# Reading an antibody interface on Hfq

A methionine sits on a strand of the RNA-binding protein Hfq, among other hydrophobic side chains, with tyrosines and an aspartate nearby. This surface is the site for the antibody Fv variants compared here.

Target sequence: MSNKGQLLQDPFLNALRKEHVPVSIYLVNGIKLQGNIESFDQYVVLLRNTVTQMVYKHAISTVVPARPVNFHPDAEASS

Starting design: VH: QITLKESGPTLVKPTQTLTLTCTFSGFSVSESGVMVSWIRQPPGKALEWLAIIGYDDLKANNPSLKSRLTVTKDTSKNQVVLTMTNMDPVDTATYYCARMESPFLAAYWGQGTLVTVSS VL: DIQMTQSPSSLSTSVGDRVTITCRASQLIGNKLAWYQQKPGKAPKLLIYEASKLQSGVASRFSGSGSGTDFTFTISSLQPEDVATYFCQQHLLVYVTFGQGTKLEIK

Modelled complex:
């Protein structure tokens, strides 16, 4: 058994980053943040608009791309 | 057991660049999930967050200070470095480094270092 | 930015009294509010996080409550060593913001 959902999350986020897809990030408290994914790691996402915001992953409820994105779990995943 | 210590100049002239170093003991800045912030407090005023850097060099700066701030990490020395350009007397403050816990809690603080910006 | 507004700005009361300090956030922050104690010349000390959770090693006379935008910090029975300035902080967004502080003195 690989990762606990990280296998799909990381390729999805990476596709959004690579393709410069604008996103809306909804926090668990209802706050909506908008921008492009600059980078991410196991704990946080860097969201860029006029400034760079660091968003803690466990505070995220939903990530909504502005357009469909193609991603490939095997191609985007790292070991 | 976890300790942080700020080091650097205590007096800086206007327009000069400030470089402060935070040295850690009791943990490694490369440990997964570790985040370190710089926070300052002008005399008699509220705390102001400056910047954060993670174990993997992901970082964010206070947008009101934009390009004046650079935060970097030196894993081999177990240090985080803050650089702040074009210092002005209004930047006189006690500068702290802090280990953040999730999310964004300043759980461990250095003792702070007072930096005075004066001719 | 999420602005944090504390009340009162200063408070003078007696040993043994109950102390209450309030903090209001300009936006909903859920329960992501922390309280710090700062004594003169010292770094802040984290007392409470997630509105009501006590940090390890903190005396049980300190407590917090609230959610959303309105939060309360309480010292059930003021001790002489509690003379300090107290700050709230939202810990939801990376642009961490602090309240202006409440200076607590003993009469």
């Amino acid at each position: 058994m690989s990762n606990k959902g990280q296998l799909l999350q990381d390729p999805f986020l990476n596709a959004l980053r690579k393709e410069h897809v604008p996103v809306s990030i909804y926090l668990v408290n209802g706050i909506k943040l908008q921008g492009n994914i600059e980078s991410f790691d196991q704990y946080v996402v860097l969201l860029r608009n006029t400034v760079t915001q660091m968003v803690y992953k466990h505070a995220i409820s939903t990530v909504v791309p502005a357009r469909p994105v193609n991603f490939h779990p095997d191609a985007e995943a790292s070991s | 057991q976890i300790t942080l210590k700020e080091s650097g100049p205590t007096l800086v002239k206007p327009t000069q660049t400030l470089t402060l170093t935070c040295t850690f003991s009791g943990f490694s800045v490369s440990e997964s999930g570790v985040m370190v912030s710089w926070i300052r407090q002008p005399p008699g005023k509220a705390l102001e967050w400056l910047a954060i850097i993670g174990y993997d060099d992901l970082k964010a700066n206070n947008p009101s200070l934009k390009s004046r701030l650079t935060v970097t990490k030196d894993t081999s020395k177990n240090q985080v470095v803050l650089t702040m350009t074009n210092m002005d007397p209004v930047d006189t403050a006690t500068y702290y480094c802090a280990r953040m816990e999730s999310p964004f809690l300043a759980a461990y603080w250095g003792q702070g270092t007072l930096v005075t910006v004066s001719s | 930015d999420i602005q944090m507004t504390q009340s009162p700005s200063s408070l003078s009361t007696s040993v043994g009294d109950r102390v209450t300090i309030t903090c209001r956030a300009s936006q909903l922050i859920g329960n992501k509010l922390a309280w710090y104690q700062q004594k003169p010349g010292k770094a802040p000390k984290l007392l409470i996080y997630e509105a009501s959770k006590l940090q390890s090693g903190v005396a049980s006379r300190f407590s917090g409550s609230g959610s959303g935008t309105d939060f309360t910090f309480t010292i059930s029975s003021l001790q002489p060593e509690d003379v300090a300035t107290y700050f709230c902080q939202q810990h939801l967004l990376v642009y961490v913001t602090f309240g202006q502080g409440t200076k607590l003195e003993i009469k």

All structures and outcomes are computed predictions, and none has been confirmed by experiment. Numbering runs sequentially along each chain, without an antibody scheme. Binder residues are marked heavy or light, and each round is compared with the incumbent, the best design so far.

## Round 1

Does the light Leu28→Gly/Leu93→Ile variant hold Hfq more tightly? Seemingly not; its predicted grip loosens greatly.

In the incumbent, light Leu28 in CDR-L1 makes a backbone hydrogen bond to target Asn29, while light Leu93 in CDR-L3 only grazes target Leu27. The variant cannot be placed reliably. Glycine may loosen its loop, but neither mutation is tested alone.

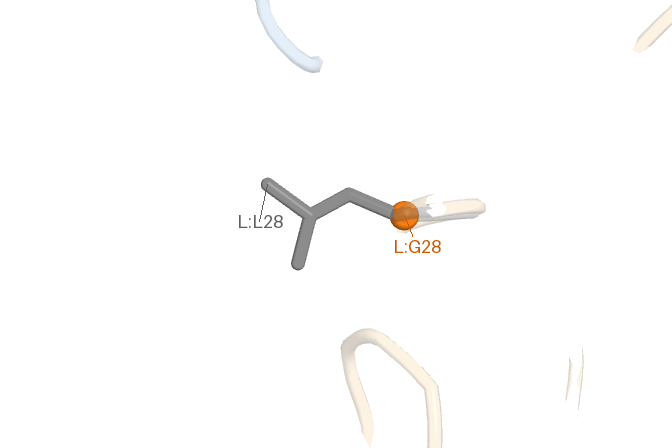
Light Leu28→Gly is overlaid on the earlier pose, old side chain gray and new orange, with no target residue (blue in other close-ups) near enough to draw. These views use one predicted model apiece and draw its polar contacts as dashes; the text follows the consensus of the predictions, so the two can differ.

## Round 2

Does binding go down after heavy Ser32→Gly? Yes, it is predicted to fall steeply.

Heavy Ser32 in CDR-H1 hydrogen-bonds to target Tyr43. Glycine has no hydroxyl to offer, and no dependable complex emerges. The missing bond or added loop flexibility could be responsible.

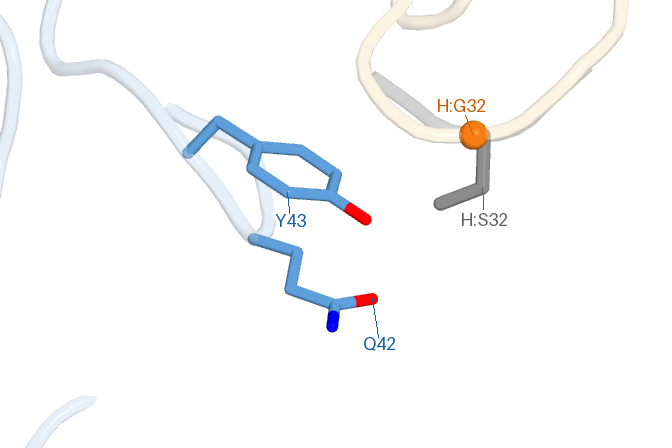
Heavy Ser32→Gly is overlaid on the earlier pose beside target Gln42 and Tyr43.

## Round 3

Is binding preserved with heavy Ser32→Tyr/Ala60→Val? No, modelled binding is greatly reduced.

The serine that bonds to target Tyr43 gives way to a bulky ring, while heavy Ala60 in CDR-H2, which brushes target Thr52 and Met54, also grows. The variant's placement is uncertain. Crowding at either position is plausible.

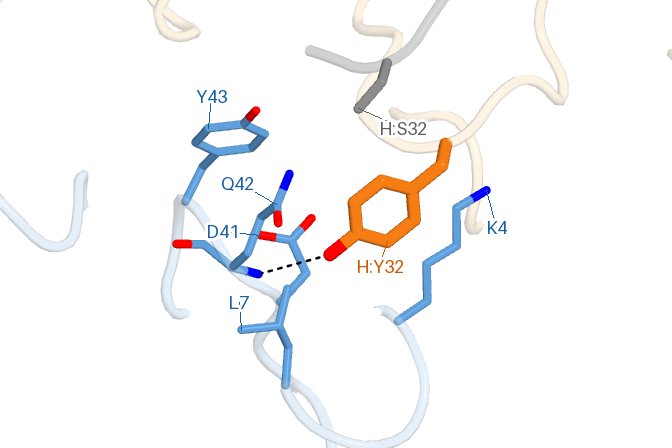
Heavy Ser32→Tyr appears with target residues including Asp41, Gln42 and Tyr43.

## Round 4

Is there any binding penalty from heavy Phe104→Met? Yes, a large one is predicted.

Heavy Phe104 in CDR-H3 rests against target Met54. Its replacement is still hydrophobic, yet the variant finds no convincing position, suggesting that a flexible chain cannot stand in for the flat ring.

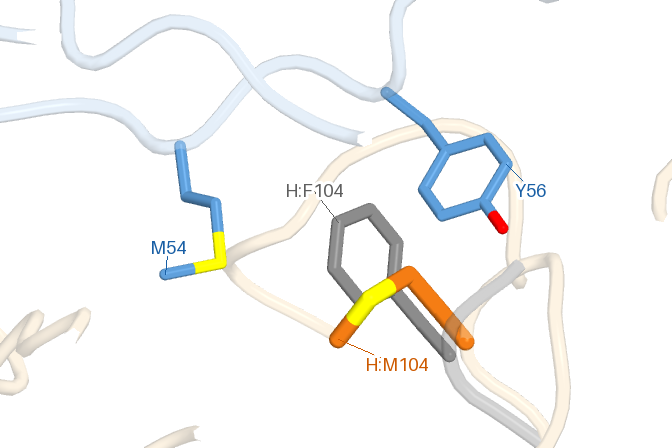
Heavy Phe104→Met is overlaid on the earlier pose beside target Met54 and Tyr56.

## Round 5

Does light Tyr95→Asn tighten the hold on Hfq? Apparently not; the computed hold is far weaker.

Light Tyr95 in CDR-L3 lies against target Val51 and Gln53 and hydrogen-bonds to the backbone of target Thr52. With asparagine, no trustworthy pose appears. A short polar residue may suit this surface, or the loop's shape, poorly.

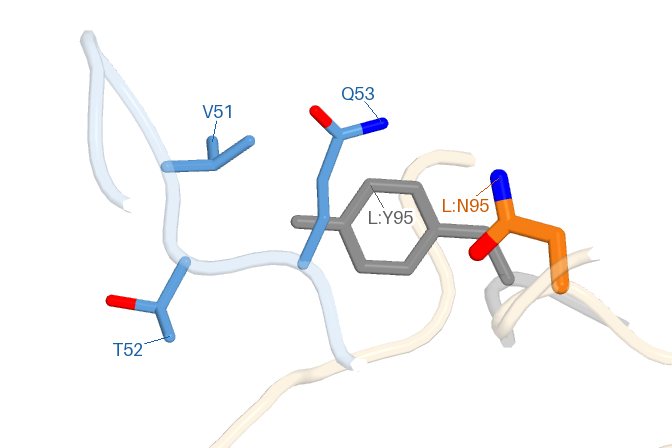
Light Tyr95→Asn appears with target Val51, Thr52 and Gln53.

## Round 6

After light Val94→Leu, does binding drop? Yes, predicted binding drops sharply.

Light Val94 in CDR-L3 sits against target Gln53 and Met54, whereas the leucine variant has no settled placement. Valine is compact and branches close to the backbone, favoring an extended conformation. Leucine may be too long, or may support that shape less well.

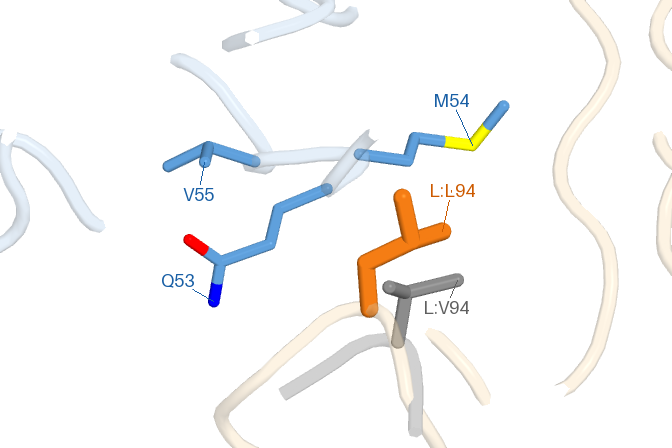
Light Val94→Leu is overlaid on the earlier pose beside target Gln53, Met54 and Val55.

## Round 7

Does binding survive light Ile29→Gln/Tyr95→Gly intact? No, it is expected to be much reduced.

Light Ile29 only skims target Asn29, while glycine removes the side chain lying along target Val51 to Gln53. The resulting complex is too uncertain to read. Either mutation could unsettle its loop.

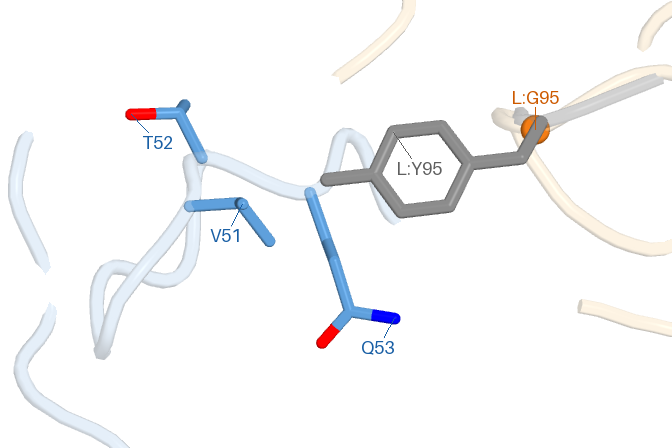
Light Tyr95→Gly is overlaid on the earlier pose beside target Val51, Thr52 and Gln53.

## Round 8

Does light Leu92→Ile carry a binding cost? Yes, the computed cost is severe.

Light Leu92 in CDR-L3 makes a hydrophobic contact with target Leu27. Isoleucine merely moves a branch toward the backbone, yet the variant cannot be positioned with confidence. Shape therefore seems to matter as well as hydrophobicity.

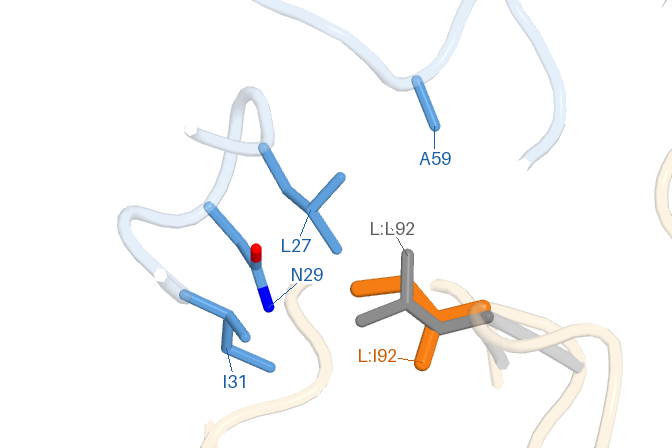
Light Leu92→Ile is overlaid on the earlier pose beside target Leu27, Asn29, Ile31 and Ala59.

## Round 9

Does the light Gly30→Ala/Val94→Tyr variant grip more firmly? Seemingly not; its modelled grip is much looser.

Light Gly30 scarcely reaches target Asn29, and tyrosine puts a large ring where valine meets target Gln53 and Met54. No reliable arrangement results. Round 6 makes the valine's loss a likely cause, though the alanine may contribute.

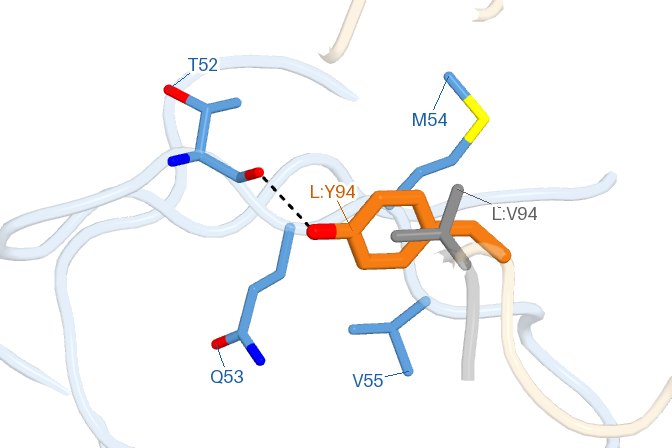
Light Val94→Tyr appears with target Thr52, Gln53, Met54 and Val55.

## Round 10

Does binding decline with heavy Ser102→Pro? No, it is predicted to rise instead.

Heavy Ser102 in CDR-H3 both touches and hydrogen-bonds to target Tyr56. Proline gives up the bond but keeps the packing. Its ring suits an aromatic neighbor and may stiffen the loop in a useful shape. This variant replaces the starting design as the incumbent.

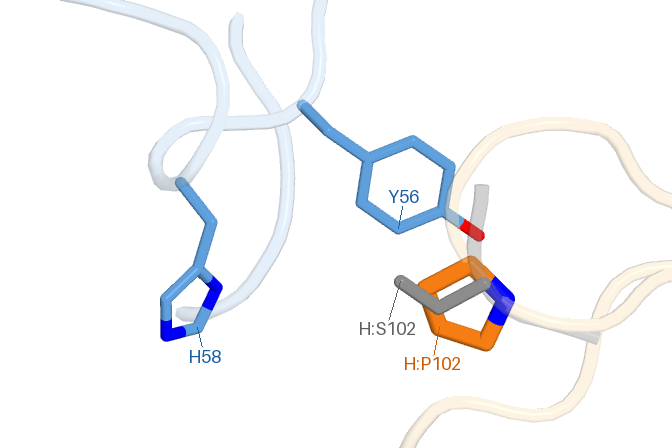
Heavy Ser102→Pro appears with target Tyr56 and His58.

## Round 11

Is binding maintained with heavy Leu58→Tyr/light Gly30→His? No, it is far weaker in the prediction.

Heavy Leu58 in CDR-H2 nestles against target Phe40, Asp41 and Leu46, while light Gly30 lies at the edge of target Asn29. Both replacements add bulk, and the variant lacks a credible pose. Tyrosine may overfill the leucine's space, but the effects cannot be separated.

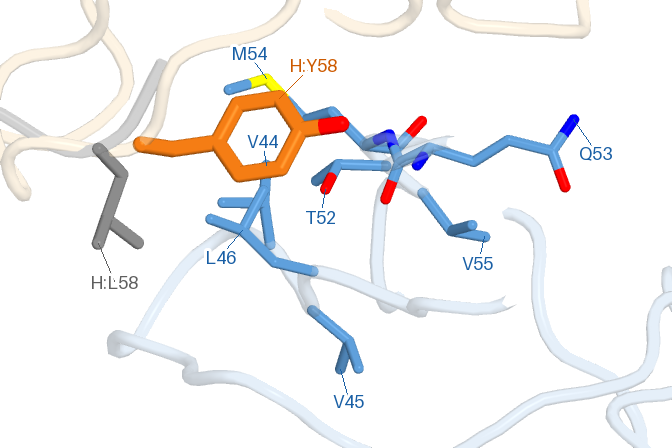
Heavy Leu58→Tyr is overlaid on the earlier pose near target residues including Val44, Leu46 and Met54.

## Round 12

Is there a penalty for heavy Gly54→Thr/Asp56→Ser? None; predicted binding improves.

Heavy Asp56 in CDR-H2 holds a negative charge close to target Asp41. Serine keeps the contact and replaces that likely repulsion with a hydrogen bond. Heavy Thr54 reaches target Met54, where glycine has no steady contact, although heavy Met35 loses touch with target Val44 and Met54. Either mutation could supply the gain, and both enter the incumbent.

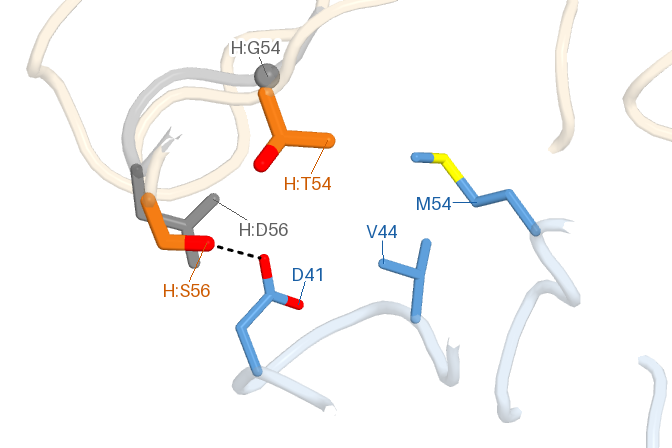
Heavy Gly54→Thr/Asp56→Ser appears with target Asp41, Val44 and Met54.

## Round 13

Does the light Tyr95→Met variant hold on more tightly? Seemingly not; its predicted grip stays similar.

Methionine keeps none of the tyrosine's contacts with target Val51, Thr52 and Gln53, so these appear dispensable in this background. Contacts alone do not explain the contrast with asparagine in round 5. The incumbent stays.

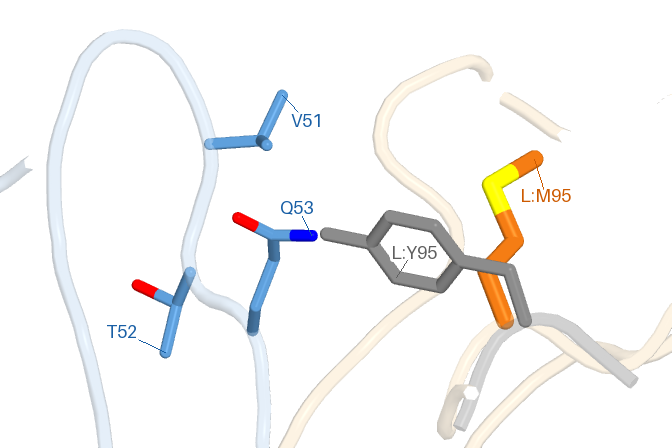
Light Tyr95→Met appears with target Val51, Thr52 and Gln53.

## Round 14

Does binding go down after heavy Phe104→Glu/light Leu92→Tyr? Yes, computed binding falls.

Heavy Glu104 retains the phenylalanine's contact with target Tyr56 but loses target Met54. Light Tyr92 leaves target Leu27 for Asn29 and Ala59, hydrogen-bonding to that asparagine's side chain and backbone.

Other contacts shift too: heavy Thr54 gains a hydrogen bond to target Asp41, while heavy Ser32 loses its bond to target Tyr43. The new polar contacts seemingly fail to repay the lost hydrophobic packing, though neither mutation is isolated.

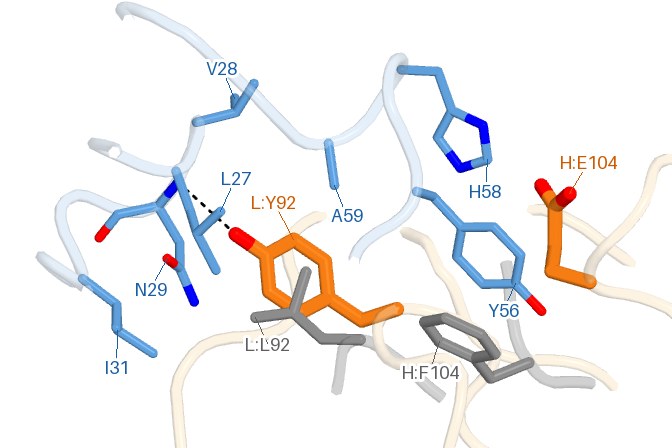
Heavy Phe104→Glu/light Leu92→Tyr appears with target residues including Leu27, Asn29, Tyr56 and Ala59.

## Round 15

Is binding preserved with light Gly30→Asp/Tyr95→Pro? It is preserved and, by prediction, greatly improved.

Light Asp30 rests against target Asn29, which glycine hardly reaches. Light Pro95 keeps contact with target Gln53 while giving up target Val51 and the bond to target Thr52. Elsewhere, heavy Met35 regains target Val44 and Met54, heavy Ser32 settles against target Tyr43, and heavy Ile52 loses target Met54.

Proline may fix CDR-L3 in a shape that seats the Fv better, but the credit belongs to the pair. Both mutations join the incumbent.

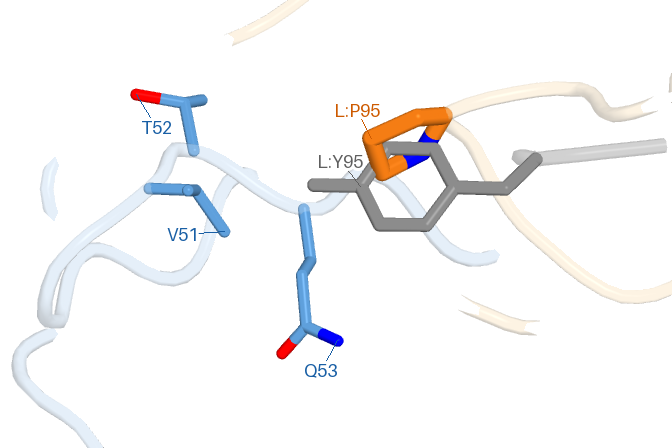
Light Tyr95→Pro appears with target Val51, Thr52 and Gln53.

## Round 16

Is there any binding penalty from heavy Phe104→Leu? Yes, a penalty is predicted.

Heavy Phe104 now spans target Met54, Val55 and Tyr56, whereas leucine reaches only the tyrosine. Together with rounds 4 and 14, this suggests that the ring's breadth matters. The incumbent stands.

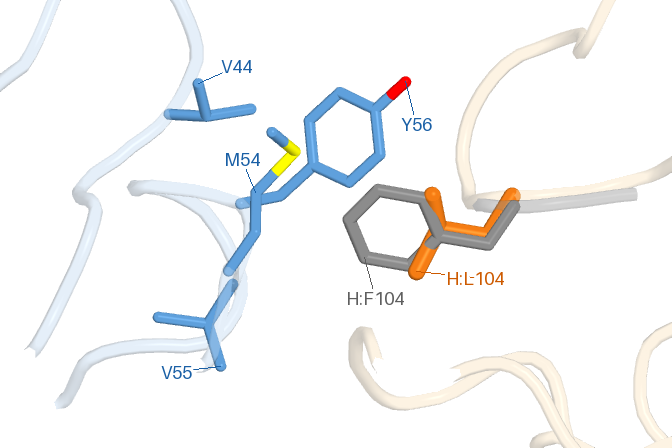
Heavy Phe104→Leu appears with target Val44, Met54, Val55 and Tyr56.

## What Hfq asks of a binder

The best design overall is that of round 15, predicted to bind far better than the start. It carries heavy Gly54→Thr/Asp56→Ser/Ser102→Pro and light Gly30→Asp/Tyr95→Pro.

Final design: VH: QITLKESGPTLVKPTQTLTLTCTFSGFSVSESGVMVSWIRQPPGKALEWLAIITYSDLKANNPSLKSRLTVTKDTSKNQVVLTMTNMDPVDTATYYCARMEPPFLAAYWGQGTLVTVSS VL: DIQMTQSPSSLSTSVGDRVTITCRASQLIDNKLAWYQQKPGKAPKLLIYEASKLQSGVASRFSGSGSGTDFTFTISSLQPEDVATYFCQQHLLVPVTFGQGTKLEIK

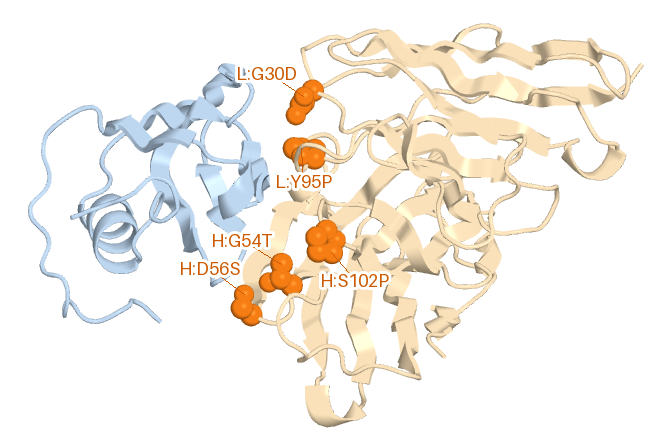
The final complex shows Hfq in pale blue and the binder in pale orange, with side chains that differ from the start as orange spheres.

The predictions favor closely fitted hydrophobic packing around target Met54 and Tyr56: an aromatic ring at heavy 104, proline at heavy 102, and compact valine at light 94, whose backbone hydrogen-bonds to that of target Met54 in the final complex. On the flanks, they favor leucine at light 92 against target Leu27, leucine at heavy 58 against target Phe40 and Leu46, and a small hydroxyl side chain at heavy 32 for target Tyr43.

Other preferences rest on paired mutations: threonine at heavy 54 with an uncharged hydrogen-bond partner for target Asp41 at heavy 56, and aspartate at light 30 with proline at light 95.

The predictions argue against negative charge beside target Asp41, extra bulk at light 94, altered branching at light 92 and loss of the ring at heavy 104. At this site, they tend to reward a good fit more consistently than an extra hydrogen bond.